# Designing a minibinder against a death-on-curing family protein

The target is a death-on-curing family protein from Halobacteriales. Its binding site includes a helical surface around Y103, F106 and W107, a largely hydrophobic stretch from F148 to L165, and loop residues between R9 and W22.

Target sequence: MVDESERDREIEVESEGIDEPWYPNPGDIVEIHDEVLEDDPKAEPGLKHRGDIEYAVDHIKHGHFGEGPETLHEKAYQLMRLIAANHPFVDGNKRTALASTMYFYFWNGYDLSYQEELESMLVLISIREDFIDPDVAVEYLDSIAEEFTAGEYLKLVTETFDLLLDVSENMTPDDENSG

Starting binder, 71 residues in four helices: MTARELKEALKAEIEAANALPDNDEKLEAYKAILAKLLEDYGEEAFGVYRRAMLEVLGPDTYTELFFYARR

The two are predicted to dock like this:
């Protein structure tokens, strides 16, 4: 009789290194801003205060003055807040804050879905961040960010390739530049 | 085996998969690596696999596996 668990291996947790979040570089935030503006011809491009972006990235990595976000969701909120409230760009600051936060979650294994309530929070951060209790905002992000399971990961990757195959089969060879 | 040791072993396998010439072959190899890992270690190892994928592929390629219809 087999008495061993199918999962009879153990992963020994070492104290550090492996669990650090993947952080954006300041350049990643600038690129995300460019993406956000591609869909809005009325938005004025421009970076006013790169230092605000550099500060935001540094803050979520290291904190300041012995304090700083520790959990992924705390780091996500601070990234969102520091972009939305400090307005490093001429235009598109709220949308860049949201998109940057969605990418940060995604790189770290979470899916953050857009919701109307999330947009309302972004607006409030941008004008009166002092009305937002950080602990409540962090709990909210935790509640709407969903960690990918392995099954969801496999399904998503499989469905993405299947969709690309379907698009390839449905596209005609002569639809380039004609429509 | 430690999470770090597992991650480094997975990265070597993912690098070999990433060297395959065809995207369909790469995808099947990535999926096979994950399937074997889950068999051996269970769901708890998924985080290690995901991080290994990100480190080998980089954020752009990693993101494109999931969102390039939009992105």
């Amino acid at each position: 009789m087999v008495d061993e668990s199918e999962r009879d291996r153990e992963i020994e947790v070492e104290s550090e290194g492996i669990d650090e979040p993947w952080y954006p570089n300041p350049g990643d935030i600038v690129e995300i801003h460019d993406e956000v503006l591609e869909d809005d011809p009325k938005a004025e491009p421009g970076l006013k205060h790169r230092g605000d972006i550099e500060y935001a990235v540094d803050h979520i990595k290291h904190g300041h003055f012995g304090e700083g976000p520790e959990t992924l969701h705390e780091k996500a909120y601070q990234l969102m807040r520091l972009i939305a409230a400090n307005h490093p760009f001429v235009d598109g600051n709220k949308r860049t804050a949201l998109a940057s936060t969605m990418y940060f979650y995604f790189w770290n294994g979470y899916d953050l879905s857009y919701q109307e309530e999330l947009e309302s929070m972004l607006v409030l951060i941008s004008i009166r961040e002092d009305f937002i209790d950080p602990d409540v905002a962090v709990e909210y992000l935790d509640s709407i960010a969903e960690e990918f399971t392995a099954g969801e990961y496999l399904k998503l990757v499989t469905e993405t390739f299947d969709l690309l195959l379907d698009v390839s089969e449905n596209m005609t060879p002569d639809d380039e530049n004609s429509g | 085996m430690t999470a770090r040791e597992l991650k480094e072993a997975l990265k070597a396998e993912i690098e070999a998969a990433n060297a395959l010439p065809d995207n369909d072959e790469k995808l099947e190899a990535y999926k096979a690596i994950l399937a074997k890992l889950l068999e051996d270690y269970g769901e708890e190892a998924f985080g290690v696999y995901r991080r290994a994928m990100l480190e080998v592929l980089g954020p752009d390629t990693y993101t494109e596996l999931f969102f390039y219809a939009r992105r």

All structures and binding outcomes here are computer predictions, not measurements. Each step makes two substitutions in the template, the best design so far, so their separate effects usually remain uncertain. Below, target residues are identified as such, and all others belong to the binder.

## Step 1: L38M and R71E

L38 in helix 2 rests on target A150, while the terminal R71 grazes target E35 and Y103. Predicted affinity is about the same, and the template stays. Methionine keeps the A150 contact and E71 finds no steady partner, suggesting some tolerance at both positions.

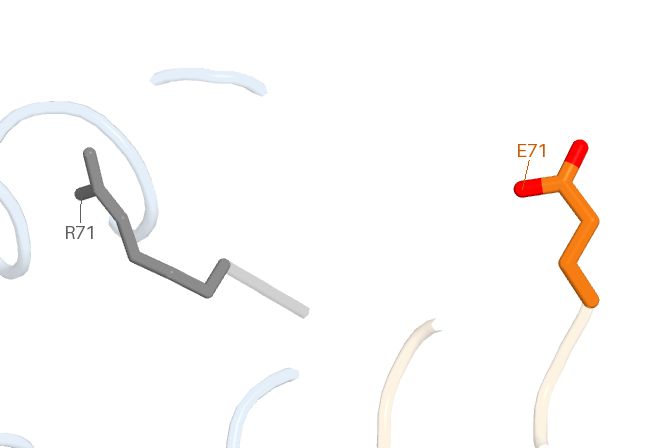
R71E, with the old side chain gray and the new one orange; target residues, blue in other close-ups, are too distant to be drawn. Only one of the repeated predictions is pictured each time, with dashes for its possible hydrogen bonds; the description keeps to bonds found in a majority of the models.

## Step 2: F66S and Y68K

In helix 4, F66 sits among target F106, Y153, L156 and V157, and Y68 touches target L164. The variant draws level in silico and is not kept. Serine reaches only target F106, and lysine makes no lasting contact. The contacts do not explain why losing so much packing costs so little.

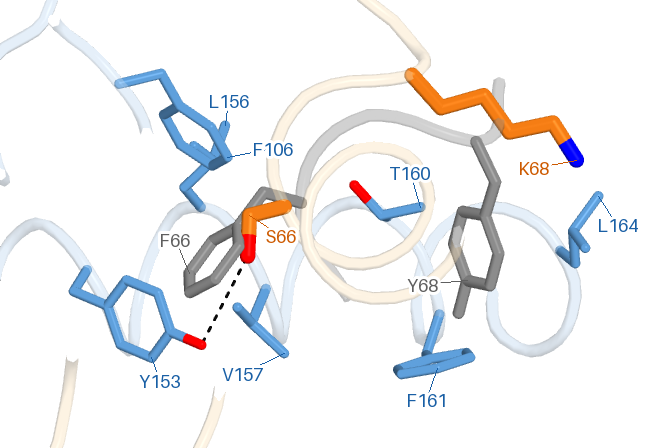
F66S and Y68K with target F106, Y153, L156, V157 and L164.

## Step 3: L27E and F46Y

L27 in helix 2 lies against target V157 and F161, and F46 in helix 3 against target F148, T149, A150 and Y153. The pair is predicted to bind worse and is dropped. No reliable pose emerges. A charge facing hydrophobic residues, or an extra hydroxyl in a snug site, could be responsible.

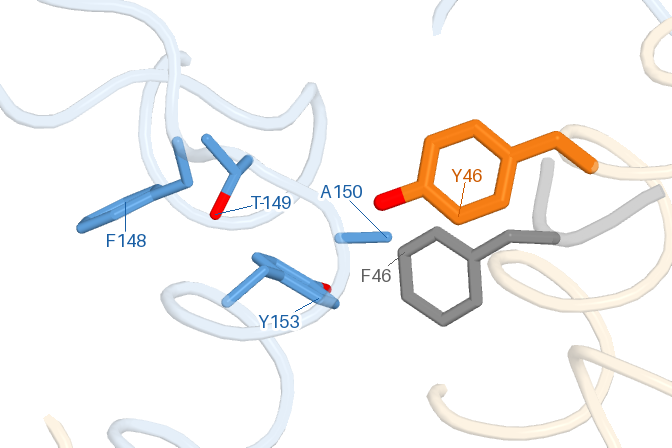
F46Y with target F148, T149, A150 and Y153.

## Step 4: E39Y and E55M

E39 in helix 2 has no steady partner, and E55 in helix 3 only brushes target W22. The variant comes out behind in the prediction and is set aside. Its placement is uncertain, and the sparse contacts of these glutamates offer no explanation.

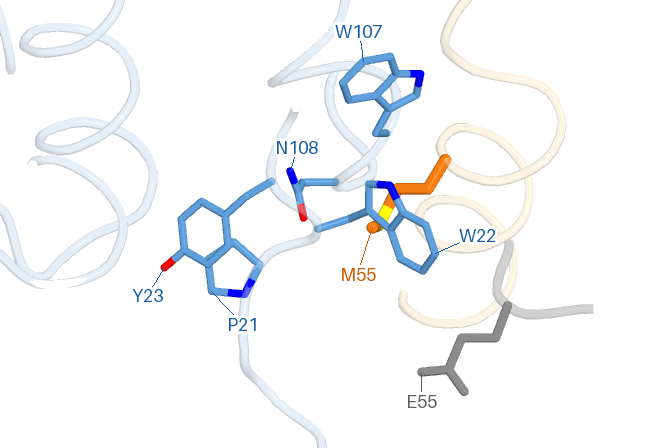
E55M near target W22, W107 and N108.

## Step 5: M1Y and R50Q

M1 forms a backbone hydrogen bond with target E12. R50 in helix 3 hydrogen-bonds to the backbone of target W107 and touches target N108 and G109. Predicted binding is essentially unchanged, so the template stands. Both bonds give way to glancing contacts. They appear dispensable here, though new packing, including E55 on target W22, may compensate.

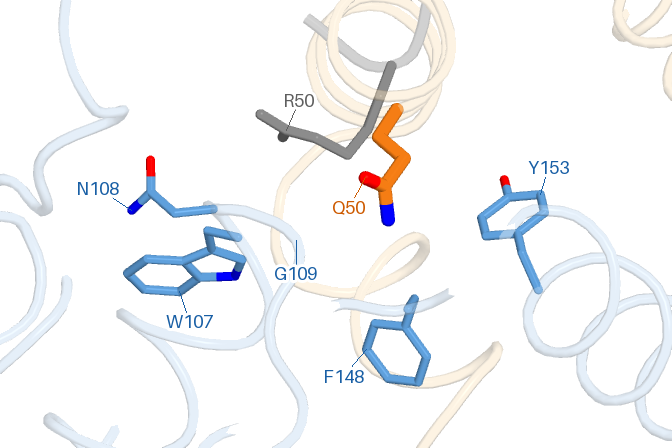
R50Q with target W107, N108, G109, F148 and Y153.

## Step 6: R51S and T63S

R51 in helix 3 hydrogen-bonds to the backbone of target E20. T63 in helix 4 touches target Y103 and F106 and hydrogen-bonds to target W107. The prediction is roughly a tie, and neither substitution is kept. S51 loses its bond, while S63 keeps its own, probably because serine preserves threonine's hydroxyl.

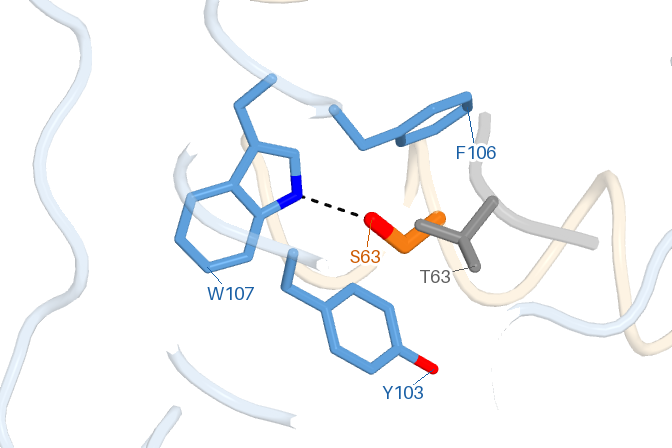
T63S with target Y103, F106 and W107.

## Step 7: K7V and Y49V

K7 in helix 1 leans on target I18, and Y49 in helix 3 on target Y153. Predicted affinity is far lower, and the template is retained. The complex cannot be modelled with confidence. Valine may be too short to reach either partner, and its branching also suits helices poorly.

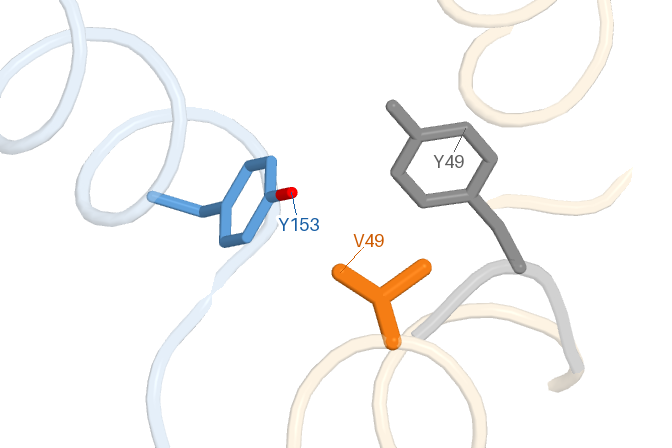
Y49V beside target Y153.

## Step 8: E43W and R51M

In helix 3, E43 and R51 hydrogen-bond to the target backbone at A150 and E20, respectively. The variant underperforms in silico and is discarded, with no dependable pose to inspect. Since losing R51 is tolerated in step 6, suspicion falls on the bulky tryptophan, which cannot accept a hydrogen bond as glutamate does.

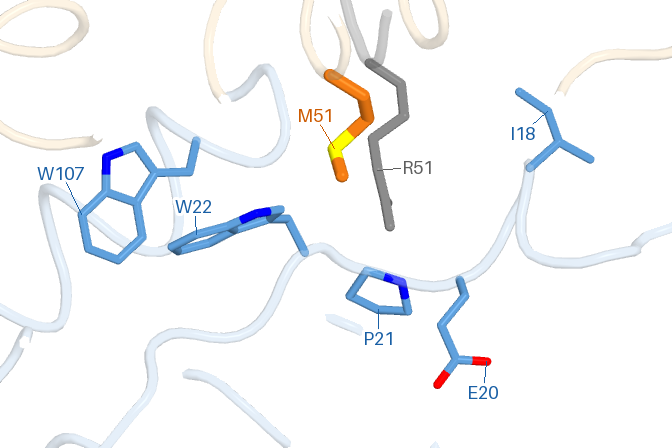
R51M with target I18, E20, P21, W22 and W107.

## Step 9: L27V and F67L

L27 contacts target V157 and F161, and F67 in helix 4 contacts target F106. Predicted affinity holds about steady, and the template stays. Neither smaller side chain keeps a stable contact. This suggests that the setback in step 3 involves the new charge or F46Y more than lost leucine packing.

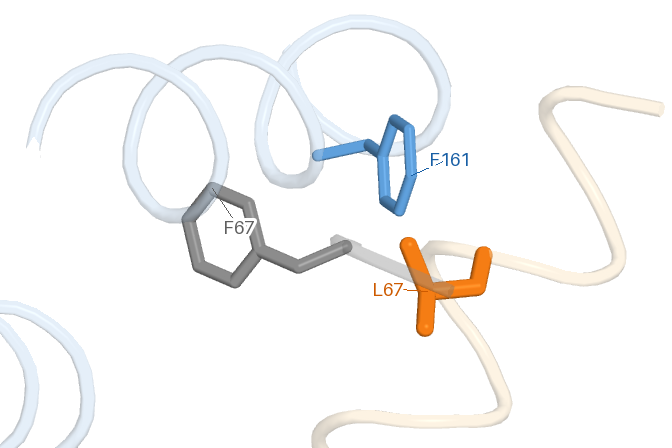
F67L, with target F161 drawn.

## Step 10: R50K and E55F

R50 bonds to the backbone of target W107, and E55 sits at the edge of target W22. The pair is predicted to bind far worse and is dropped. Its pose is unreliable. Given the tolerance of R50Q and the result of step 4, a hydrophobic residue at 55 is a plausible, unproven cause.

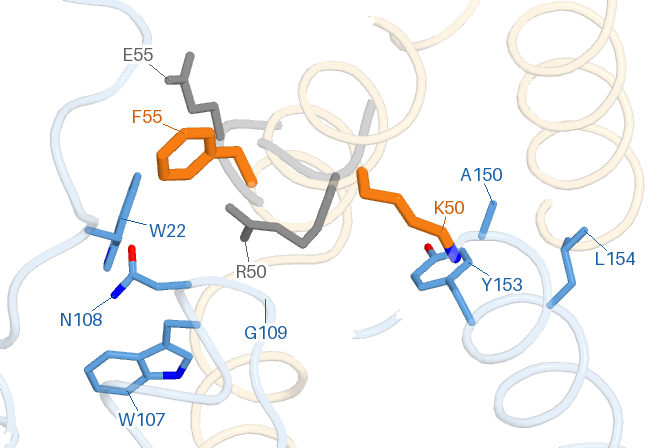
R50K and E55F with target W22, W107, N108, G109 and Y153.

## Step 11: K31I and R71K

K31 in helix 2 lies on target L154, while R71 only skims target E35 and Y103. Predicted affinity is higher, and the variant becomes the template. I31 touches both target L154 and V157, E28 gains contact with target F161, and K71 has no steady partner. Removing a charge from this hydrophobic face is the likelier source of the gain.

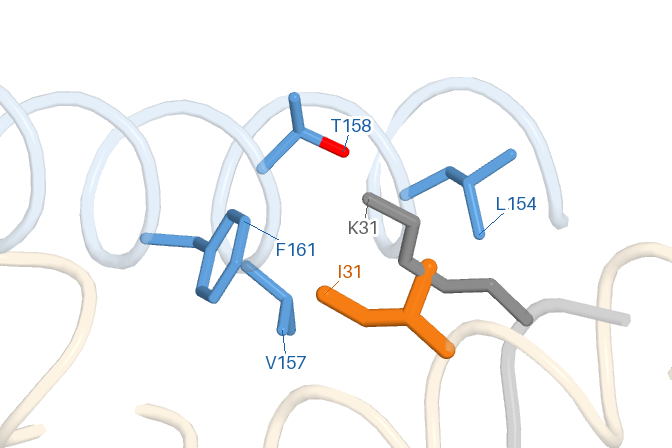
K31I with target L154, V157, T158 and F161.

## Step 12: D40A and R50L

D40 in helix 2 rests against target R9, and R50 bonds to the backbone of target W107. The variant falls behind in the prediction and is not adopted. Both interactions disappear, and L50 settles on target Y153. As step 5 tolerates losing the R50 bond, removing the acid beside target R9 may matter more.

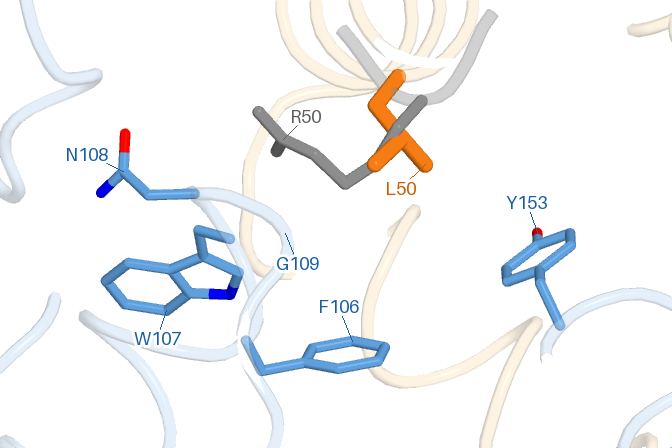
R50L with target F106, W107, N108, G109 and Y153.

## Step 13: L54A and F66Y

L54 in helix 3 touches target W22 and W107, and F66 now lies against target F148, Y153 and L156. The variant outperforms the template by a wide margin in silico and replaces it.

Y66 hydrogen-bonds to target Y153 and packs against target F106 and V157. A54 keeps both of leucine's partners, while R50 and M53 gain packing on target W107, and R51 on target W22. The hydroxyl may anchor helix 4, and the smaller alanine may let helix 3 sit closer.

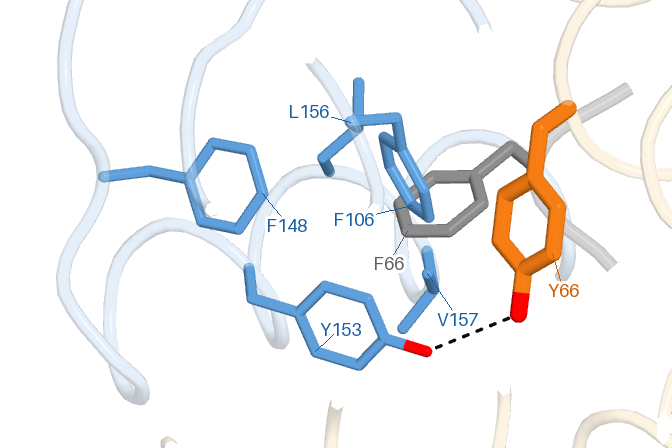
F66Y with target F106, F148, Y153, L156 and V157.

## Step 14: A35E and F67L

A35 in helix 2 has no stable contact, and F67 now touches target M102. The pair is predicted to bind better and is carried forward. Binder E35 reaches target L154, while L67 only grazes target M102. The longer side chain at 35 may be what helps, since F67L brings no evident gain in step 9, albeit on a different template.

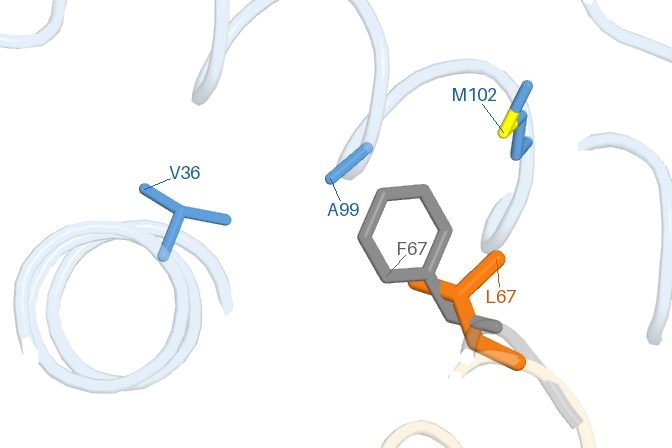
F67L with target V36, A99 and M102.

## Step 15: L65A and L67W

In helix 4, L65 lightly touches target T160, as L67 does target M102. Predicted affinity is much lower, so the template stands. W67 lodges against target L98, A99 and M102, and the binder shifts. Helix 2 loses contacts with target Y153 and V157, and D60 approaches the like-charged target E35. Accommodating the large ring may disrupt the wider fit.

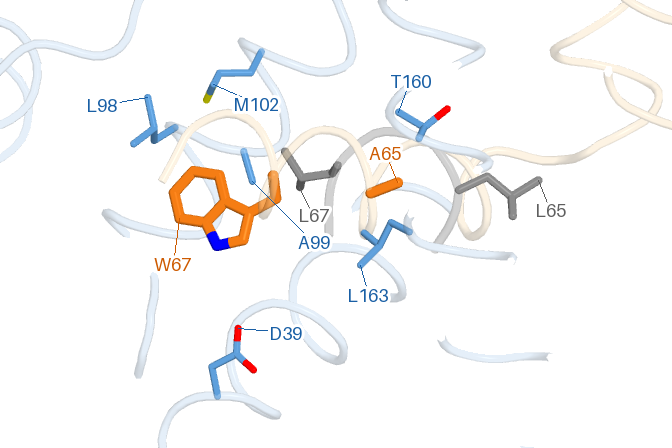
L67W and L65A with target L98, A99, M102 and T160.

## Step 16: P59K and Y66F

P59 in helix 4 nestles against target D28, E31, I32 and Y103, and Y66 hydrogen-bonds to target Y153. The variant comes out far behind in the prediction and is discarded. K59 forms a salt bridge with target D28, but the pose moves and F66 leaves target Y153. This supports an anchoring role for the hydroxyl, although losing proline could also contribute.

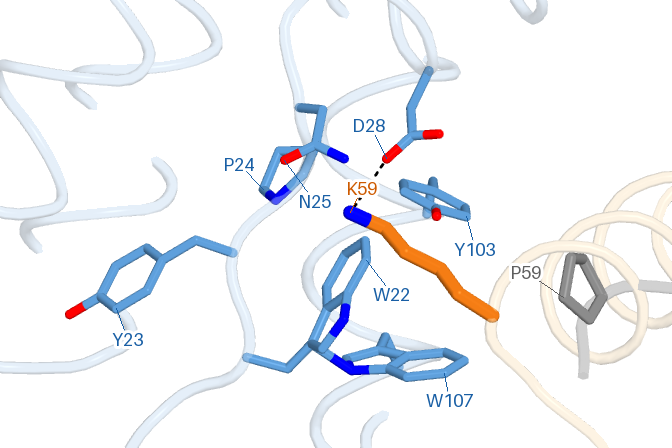
P59K with target W22, D28, Y103 and W107.

## Step 17: D24M and I31P

In helix 2, D24 touches target F161, and I31 touches target L154 and V157. The variant comes out ahead in the prediction and becomes the template. M24 spreads across target F161, L164 and L165, P31 keeps target V157, and R4 gains a salt bridge with target E16. Methionine probably suits this nonpolar patch better than aspartate. Proline usually strains a helix, and its contribution is unclear.

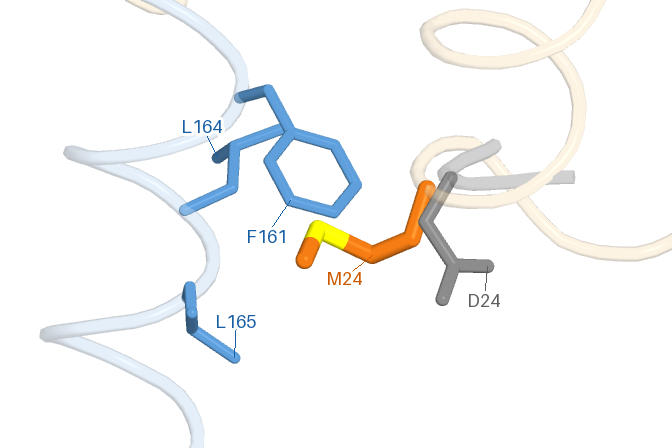
D24M with target F161, L164 and L165.

## Step 18: M24D and F46S

M24 covers target F161, L164 and L165, and F46 sits against target F148, T149, A150 and Y153. Predicted binding is far worse, and the template is kept. D24 has no steady contact, and S46 reaches only target A150. Stripping hydrophobic packing from two separate patches probably explains the drop.

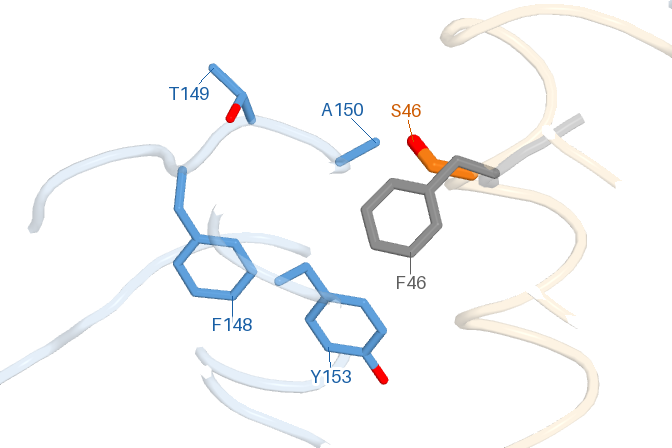
F46S with target F148, T149, A150 and Y153.

## The best design

The design from step 17 is the best overall, with a confidently modelled interface and far higher predicted affinity than the start. It carries D24M, K31P, A35E, L54A, F66Y, F67L and R71K.

Final sequence: MTARELKEALKAEIEAANALPDNMEKLEAYPAILEKLLEDYGEEAFGVYRRAMAEVLGPDTYTELYLYARK

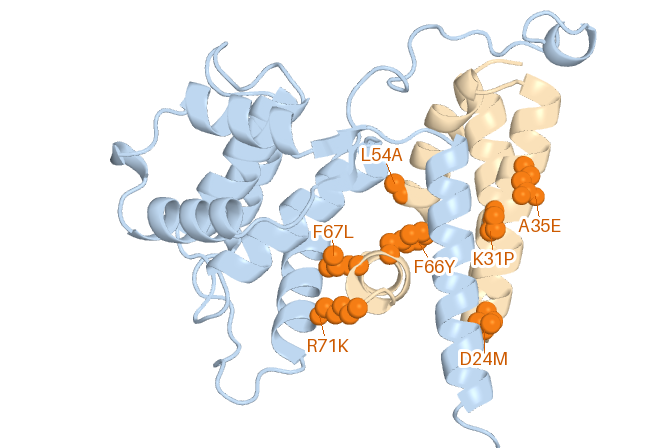
The final complex, with the target pale blue, the binder pale orange and side chains that differ from the start as orange spheres.

## What this target wants from a binder

The predictions favor broad nonpolar coverage of the target stretch from F148 to L165. The binder supplies this with methionine at 24, an uncharged residue at 31, leucines at 27 and 34, and aromatic rings at 46 and 49. The largest predicted gain pairs tyrosine at 66, hydrogen-bonded to target Y153, with a small alanine at 54 against target W22 and W107.

Around this core, the favored design has P59 against target I32 and Y103, E35 on target L154, and E43 bonded to the target backbone. Salt bridges join D40 to target R9 and R4 to target E16.

With the caution that every substitution is tested in a pair, the predictions argue against acids at 24 or 27, small residues at 46 or 49, hydrophobic residues at 55, and tryptophan at 43 or 67. They also disfavor new local contacts that come at the cost of pulling helix 2 away from target Y153 and V157.